Designing an antibody Fv against a ferric uptake regulator

The target is a ferric uptake regulator family protein from Peptostreptococcaceae: MKNCDNIQELSDFLMKHNIKPSFQRIKILQRLGSKKDHPTVNQIYTDLVEQIPSLSKTTVYNTLNLFIKEGVARSINADTSESRYDLITSSHGHFLCNKCGNIYDFDITDNINFDFLSKQGNEITSLDITIRGICKNCTDKK

The starting Fv has heavy (HC) and light (LC) chains, each numbered sequentially: VH: QVQLVQSGAEVKKPGASVKVSCKASGYTFTGFDMHWVRQAPGQGLEWMGYIDPKSGTTKYNEKFKGKATMTSDTSASTAYMELSSLRSDDTAVYYCARDDDGSASFLVYWGQGTTVTVSS VL: DIVMTQSPSTLSASVGDRVTITCKASQSIDYYLAWYQQKPGKAPKLLISDFGRRESGVPSRFSGSGSGTEFTLTISSLQPDDFATYFCQQSTYSPITFGQGTKLEIK

Computed backbone of the complex, before any changes:
Amino acid sequence: MKNCDNIQELSDFLMKHNIKPSFQRIKILQRLGSKKDHPTVNQIYTDLVEQIPSLSKTTVYNTLNLFIKEGVARSINADTSESRYDLITSSHGHFLCNKCGNIYDFDITDNINFDFLSKQGNEITSLDITIRGICKNCTDKK
Amino acid sequence: QVQLVQSGAEVKKPGASVKVSCKASGYTFTGFDMHWVRQAPGQGLEWMGYIDPKSGTTKYNEKFKGKATMTSDTSASTAYMELSSLRSDDTAVYYCARDDDGSASFLVYWGQGTTVTVSS
Amino acid sequence: DIVMTQSPSTLSASVGDRVTITCKASQSIDYYLAWYQQKPGKAPKLLISDFGRRESGVPSRFSGSGSGTEFTLTISSLQPDDFATYFCQQSTYSPITFGQGTKLEIK
């Protein structure tokens, strides 16, 4: 997905992942792609409800589950009461602070490799790396 | 497998009320919104609104605010639509309907319809 | 409200004919239009969803096209089962609205 504003590209992207495009599915896809803020269901709903007259929280939840099932999105499991969601795009990792619950993105560089898996005859199709710890802001507070 | 079975036809006098039921089966009732659509004799379809059975939240077409009240009973997997202060122009077939997978605005699963006739 | 205007209101045709039904929206709804078929005494049946996509189990003789404000439903070779009333629907704007319908009758 190269352009979040191009309806036809979004439609083609969903079709490639076995998802029939619809107005609501395209709008939720755009919302996930337009910000790197790891939203909850409630945050997606609040951002879109004025634009989409028939939108409900149930619709948002169902769309996100469909996106997860078909490999478009993932759930980021923090120690909070609400799941957060992210598009599956270029390889990047998440740093989850155990103290404040903040989620920080980081790039997976060419300096990190898993060649031993390929040498064992496996095919690597994606990387999903989550690191848990204490962020700098929480460490500075002692 | 998904089925929506509505209550039977009703004949009412002006000023009365009627409550139409829609019993759902073949899916998790609270996982999908339930829409109501009416069709007056010889006329097109009119969207009345929906209820989200999980939260009880409703959204009405402004045309039907004050006329229609949508509720549900999750233990019975049943949605209800009540019409108040009936008038002769409320004579119509009333459908309940659900979308394909809860994420689209198009209605795939329909009840058989309930005819409400308002006559003096 | 978005007004959906269908034409013609009634269409007479014979088995094997190619027919086209038009739906015009009062303002742009991009690609977000559906088509339904309804037979007397029955609930509507979804045929075509957004982007002119045919629903599963719908015969290939049904096709939808168009964008913006003007959309068409085409039946390439009418069968006896196709004589019904057809409705278009938009859901881009509140409230959800339908066209007034096109009755397809046997000639």

All structures and binding outcomes here are computed predictions, not assay results.

The first trial changes LC Asp50 to Asn and LC Ser94 to Ile. The aspartate rests on target Ser22 and hydrogen-bonds to the Phe23 backbone, while the serine touches target Pro53. For predicted binding, the pair is strongly detrimental. No reliable complex emerges, so contacts cannot explain why.

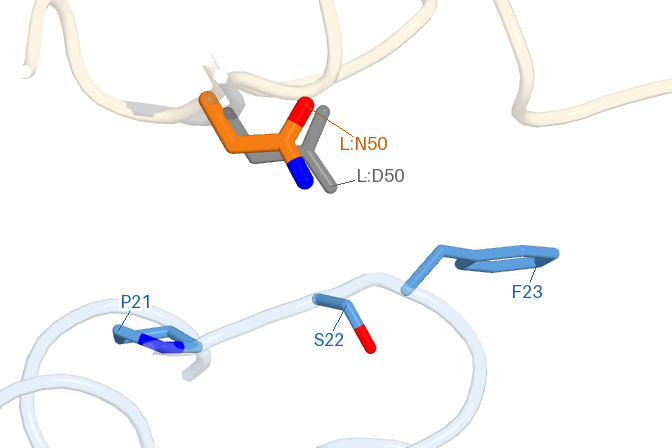
LC Asp50 (gray) to Asn (orange), with target Pro21, Ser22 and Phe23 in blue. Each close-up shows one of several predicted models, with close polar atoms joined by dashes; a bond that most other predictions lack is treated as absent in the text.

Next come LC Asp30 to Pro, Tyr31 to Arg and Tyr32 to Phe. The first two positions touch target Ile7, and the third lies against target Ser22, Phe23 and Ile26. Judged against the parent sequence, these changes confer greatly diminished predicted binding. The pose is uncertain, and no single change can be blamed.

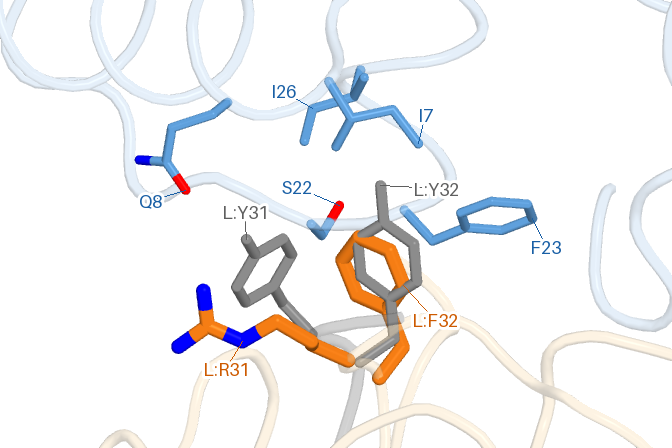
LC Tyr32 to Phe and Tyr31 to Arg, near target Ile7, Phe23 and Ile26.

The third trial changes HC Lys54 to Glu and HC Ala104 to Asp, residues that only graze target Thr58 and Ser22, respectively. This variant is predicted to perform better and becomes the parent sequence. HC Glu54 remains peripheral, but HC Asp104 forms a salt bridge with target Arg25, already paired with HC Asp101. A second negative charge at this arginine plausibly outweighs the net loss of a hydrogen bond elsewhere, though neither change is tested alone.

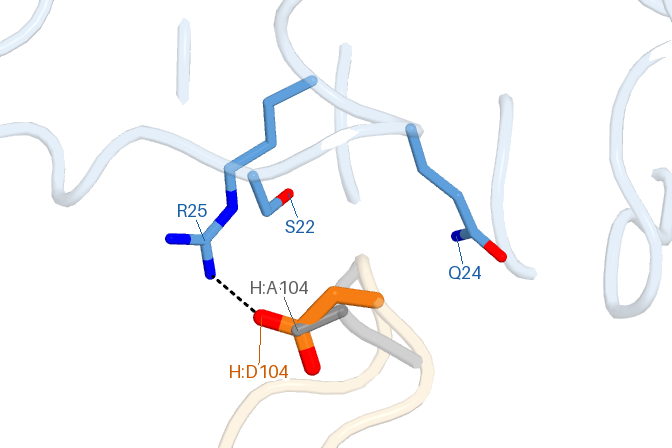
HC Ala104 to Asp, near target Ser22, Gln24 and Arg25.

HC Ser105 to Leu comes with LC Phe51 to Met. The serine brushes target Gln24 and Ser54, and the phenylalanine nestles among target Ile7, Ser11, Pro21 and Ile26. The combination is very harmful to modelled binding. There is no dependable pose, but that largely nonpolar patch may prefer a rigid ring to a flexible chain.

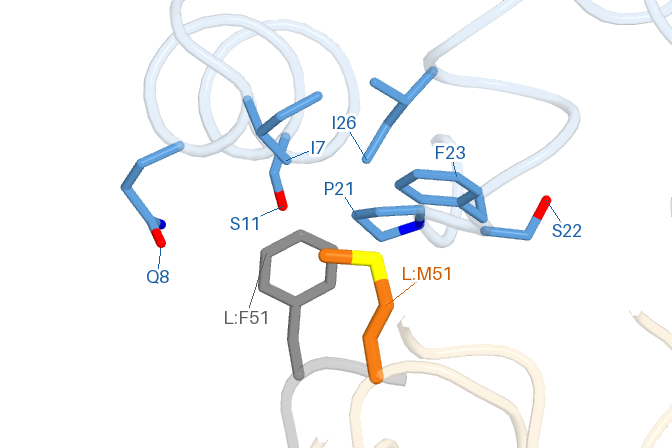
LC Phe51 to Met, near target Ile7, Ser11, Pro21 and Ile26.

Another trial changes HC Asp101 to Thr and HC Gly102 to Ser. The aspartate pairs with target Arg25, and the glycine makes a backbone hydrogen bond to target Asn62. Here's the deal with this variant: it is predicted to bind far worse. The threonine touches Asn62 and has a backbone hydrogen bond to Arg25 in place of the salt bridge, while the new serine makes little contact. HC Ser103 also loses its bond to Arg25, suggesting both lost charge attraction and a shifted loop.

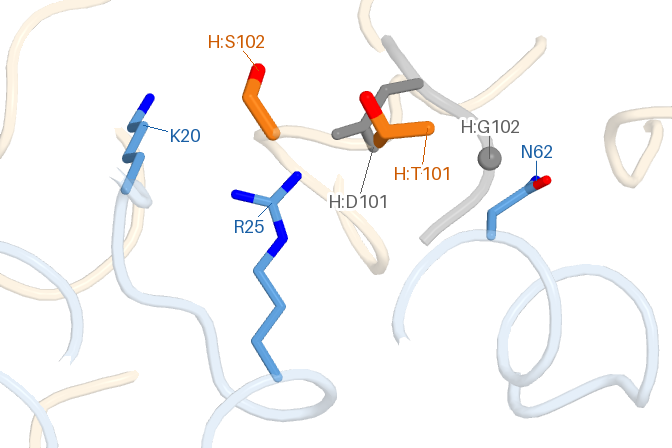
HC Asp101 to Thr and Gly102 to Ser near target Arg25 and Asn62, with the old binder overlaid on the new pose.

HC Asp104 to His and LC Glu55 to Asp alter the salt-bridge partners of target Arg25 and Lys20, respectively. For computed binding, they are highly detrimental. The complex is too uncertain to read, though histidine lacks the negative charge and the shorter aspartate may not reach the lysine.

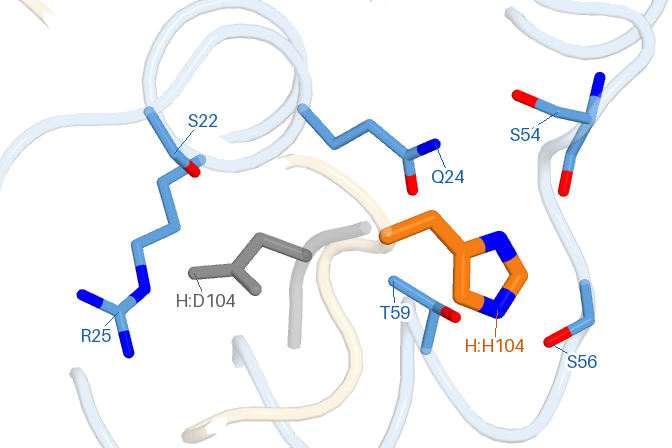
HC Asp104 to His, near target Ser22, Gln24 and Arg25.

The seventh trial combines HC Ser103 to Tyr with LC Tyr32 to Phe. The serine hydrogen-bonds to target Gln24 and Arg25 and sits against Asn62 and Thr63, while the LC tyrosine covers target Ser22, Phe23 and Ile26. Relative to the parent sequence, the pair confers much weaker predicted binding. No trustworthy pose shows which change matters.

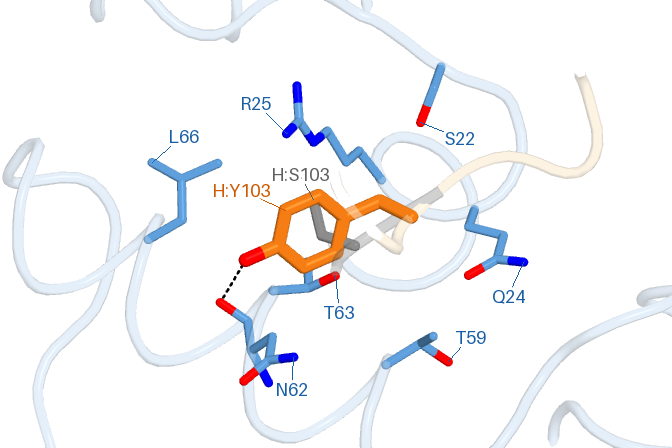
HC Ser103 to Tyr, near target Gln24, Arg25, Asn62 and Thr63.

Those same two changes are then joined by HC Asp33 to Asn, at a residue that hydrogen-bonds to target Ser56. The variant is expected to perform far worse than the parent sequence. LC Phe32 still lies against target Phe23 and Ile26, but HC Asn33 and Tyr103 make only glancing contact, and HC Asp104 loses its salt bridge. The bulky tyrosine may be pushing its loop out of place.

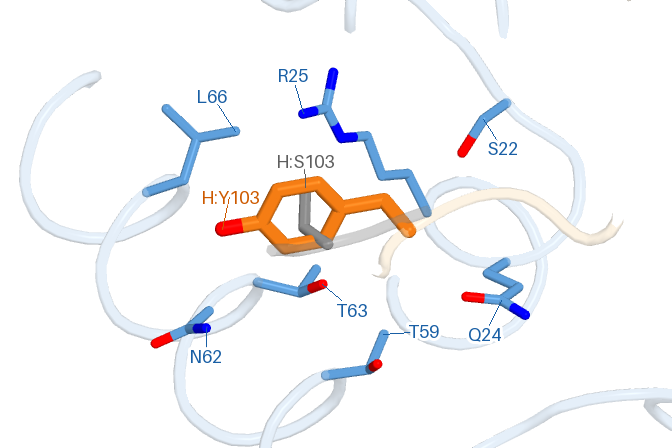
HC Ser103 to Tyr, with target Ser22, Gln24, Arg25 and Asn62.

Next are HC Phe32 to Tyr, HC Phe106 to Lys and LC Ser91 to Leu. The old residues only skim the target: the first at Thr58, the second at Lys20 and Ser22, the third at Phe23 and Pro53. The set is beneficial for predicted binding, and all three carry forward. LC Leu91 settles against target Phe23, HC Tyr32 stays marginal, and HC Lys106 has no lasting contact. Hydrogen bonds also form from HC Asp33 to target Thr59 and from HC Ser105 to target Gln24 and Ser54. A nonpolar leucine should suit the phenyl ring, but the credit belongs to the set.

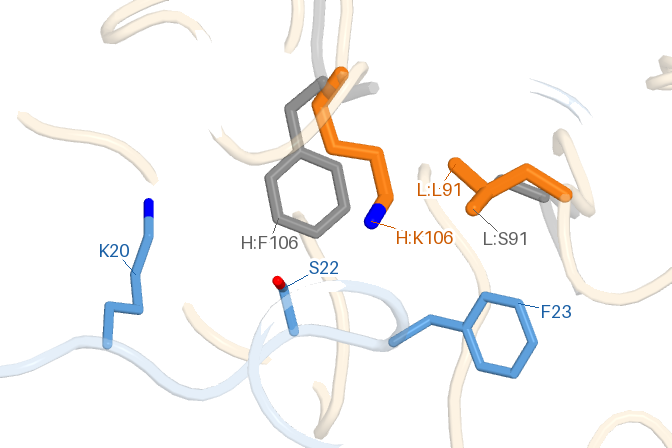
LC Ser91 to Leu and HC Phe106 to Lys, with target Lys20, Ser22 and Phe23.

The tenth trial changes both HC Asp101 and Asp104 to Pro, and LC Asp50 to Ser. The HC acids pair with target Arg25, and the LC acid bonds to the target Phe23 backbone. The upshot is far worse predicted binding. No convincing complex forms, plausibly because the prolines remove both charges and constrain the loop.

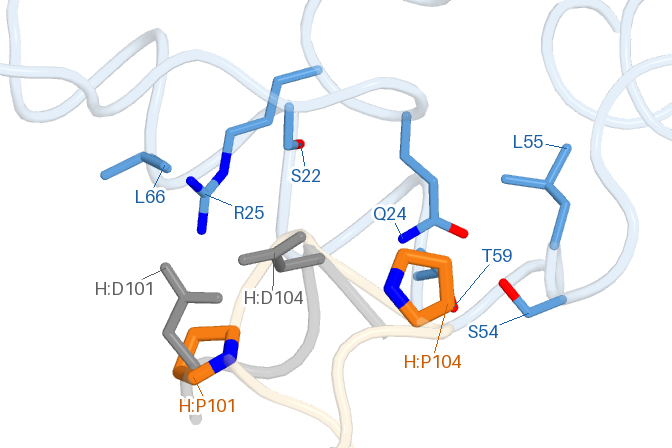
HC Asp101 and Asp104 to Pro, overlaid on the earlier design's pose near target Gln24 and Arg25.

LC Asp50 to Pro, Arg53 to Trp and Ile96 to Val follow. The aspartate meets target Ser22 and Phe23, the arginine lies on target Met15 and Pro21, and the isoleucine grazes target Pro53 and Ser54. For modelled binding, the trio is severely detrimental. With the pose unresolved, the cause stays open.

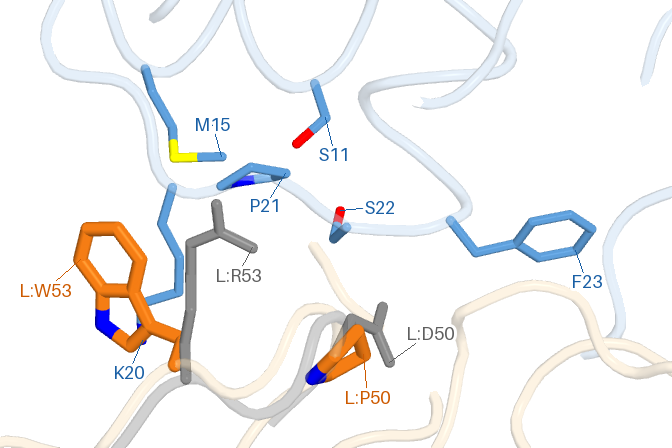
LC Arg53 to Trp and Asp50 to Pro, near target Met15, Pro21 and Phe23.

LC Tyr32 to Arg and LC Asp50 to Thr replace two residues that both contact target Ser22 and Phe23. Compared with the parent sequence, they confer sharply reduced predicted binding. The placement is again unreliable, though a charged arginine seems ill suited to target Phe23 and Ile26.

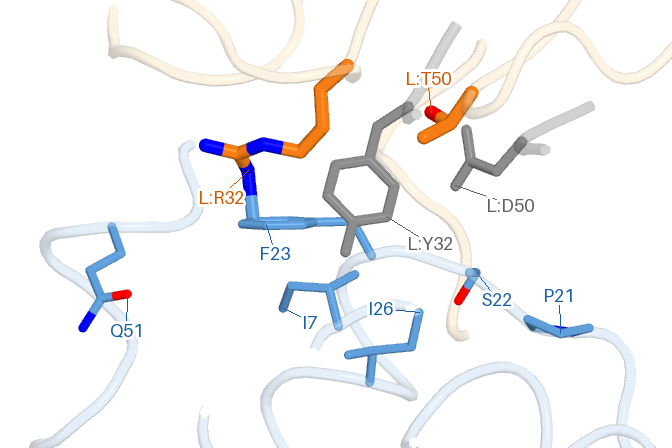
LC Tyr32 to Arg and Asp50 to Thr, near target Ser22, Phe23 and Ile26.

The following trial changes HC Ser103 to Tyr, LC Arg54 to Leu and LC Leu91 to Asp. The serine contacts target Arg25, Asn62 and Thr63, the LC arginine has no stable target partner, and the leucine leans on target Phe23. In the prediction, this variant performs far worse than the parent sequence. HC Tyr103 keeps only Asn62, LC Leu54 stays uninvolved, and LC Asp91 hardly reaches Phe23. HC Asp104 again loses its salt bridge, so loop crowding and lost nonpolar contact may both contribute.

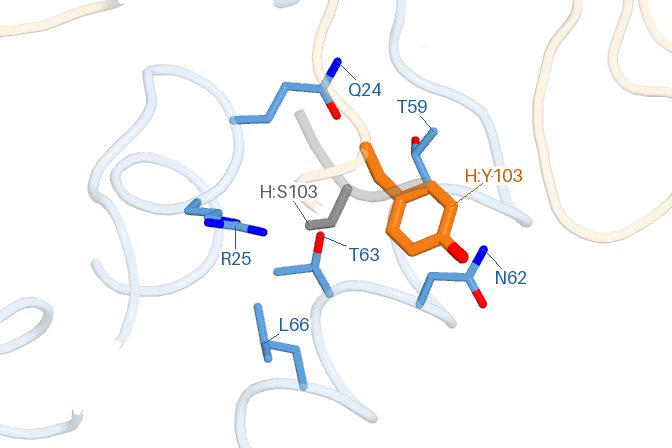
HC Ser103 to Tyr, beside target Arg25, Asn62 and Thr63.

HC Ser55 to Asp is paired with LC Arg53 to Tyr. The serine makes no consistent target contact, and the arginine lies on target Met15 and Pro21. The changes benefit predicted binding and join the parent sequence. LC Tyr53 keeps both contacts and adds target Lys20, which also gains a hydrogen bond from LC Ser49. HC Asp55 just brushes target Lys57. The ring's broad face and a weak charge attraction could each help.

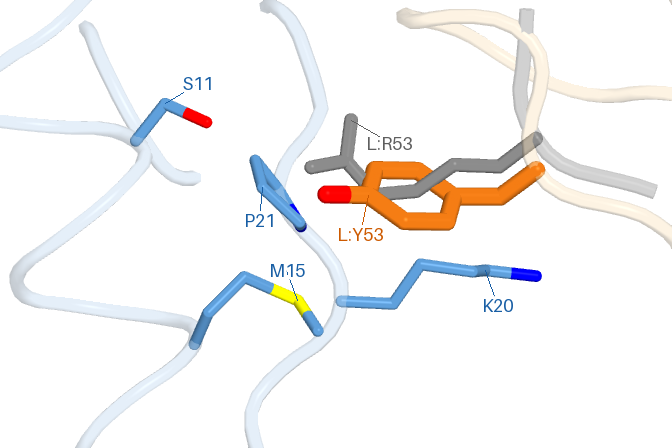
LC Arg53 to Tyr, near target Met15, Lys20 and Pro21.

Then come HC Gly102 to Ser and HC Ser105 to His. The glycine has its backbone bond to target Asn62, and the serine hydrogen-bonds to target Gln24 and Ser54. Here's how this variant fares: it is expected to bind much worse. No clear pose is available, but this loop may lack room for larger side chains.

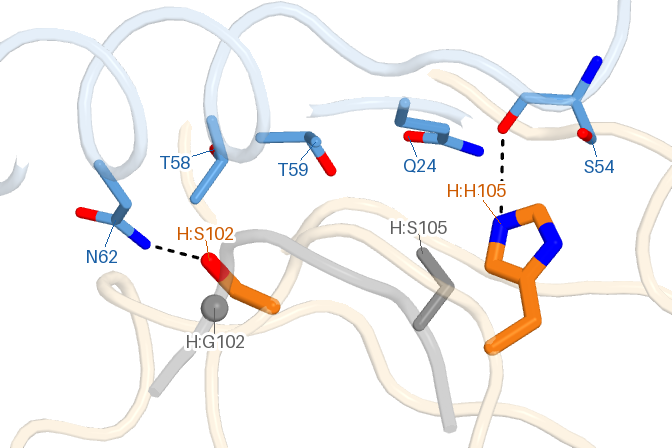
HC Ser105 to His and Gly102 to Ser, near target Gln24, Ser54 and Asn62.

HC Tyr32 to His is tried with LC Asp50 to Asn. The tyrosine skims target Thr58 and Asn62, and the aspartate holds target Ser22 and the Phe23 backbone. For predicted binding, the pair is strongly detrimental. HC His32 stays marginal, while LC Asn50 keeps the Ser22 contact but loses the backbone bond. HC Gly102 and Ser105 also lose bonds to target Asn62 and Gln24. A neutral amide is probably a poorer acceptor here than a carboxylate.

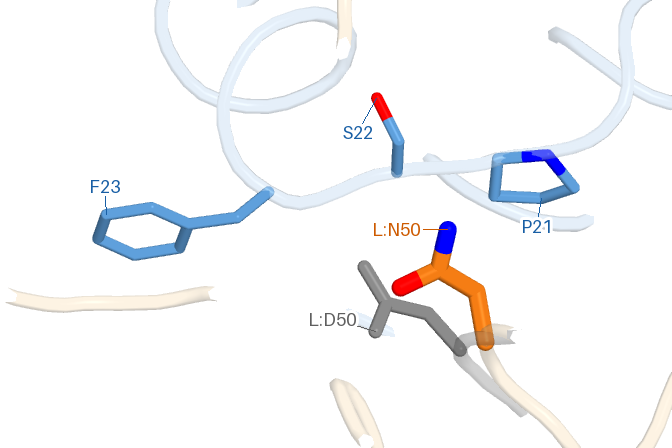
LC Asp50 to Asn, near target Pro21, Ser22 and Phe23.

The best design comes from the fourteenth trial and is predicted to bind far better than the start, with a confidently modelled interface. It carries HC Tyr32, Glu54, Asp55, Asp104 and Lys106, plus LC Tyr53 and Leu91.

Its sequence is: VH: QVQLVQSGAEVKKPGASVKVSCKASGYTFTGYDMHWVRQAPGQGLEWMGYIDPEDGTTKYNEKFKGKATMTSDTSASTAYMELSSLRSDDTAVYYCARDDDGSDSKLVYWGQGTTVTVSS VL: DIVMTQSPSTLSASVGDRVTITCKASQSIDYYLAWYQQKPGKAPKLLISDFGYRESGVPSRFSGSGSGTEFTLTISSLQPDDFATYFCQQLTYSPITFGQGTKLEIK

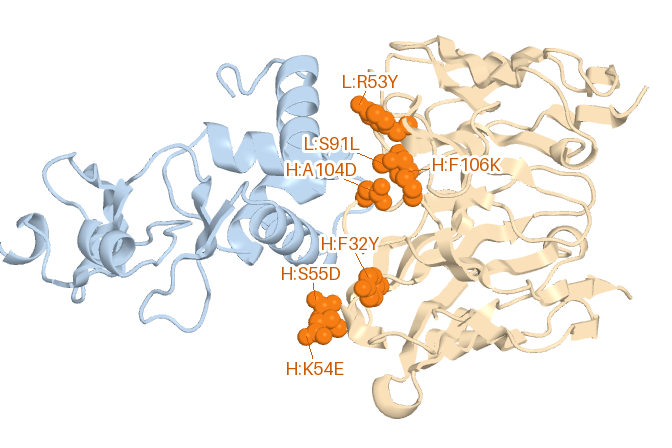
The final complex, with the target pale blue, the binder pale orange and side chains that differ from the start as orange spheres.

The predictions favor acids at HC 101 and 104 for target Arg25, at LC 55 for target Lys20, and specifically aspartate at LC 50 for the target Phe23 backbone. They favor keeping HC Gly102, Ser103 and Ser105 small and able to hydrogen-bond. HC Asp33, Tyr50, Asp52 and Lys59 hold the target stretch from Pro53 to Thr58, though they are largely untested.

On the target's nonpolar surface, from Ile7 and Met15 to Pro21, Phe23 and Ile26, the predictions favor aromatic rings at LC 32, 51 and 53 and leucine at LC 91. They disfavor removing the key acids, adding bulk at HC 102, 103 or 105, and putting charge at LC 32 or 91. Because every trial combines changes, each single-position preference remains an inference.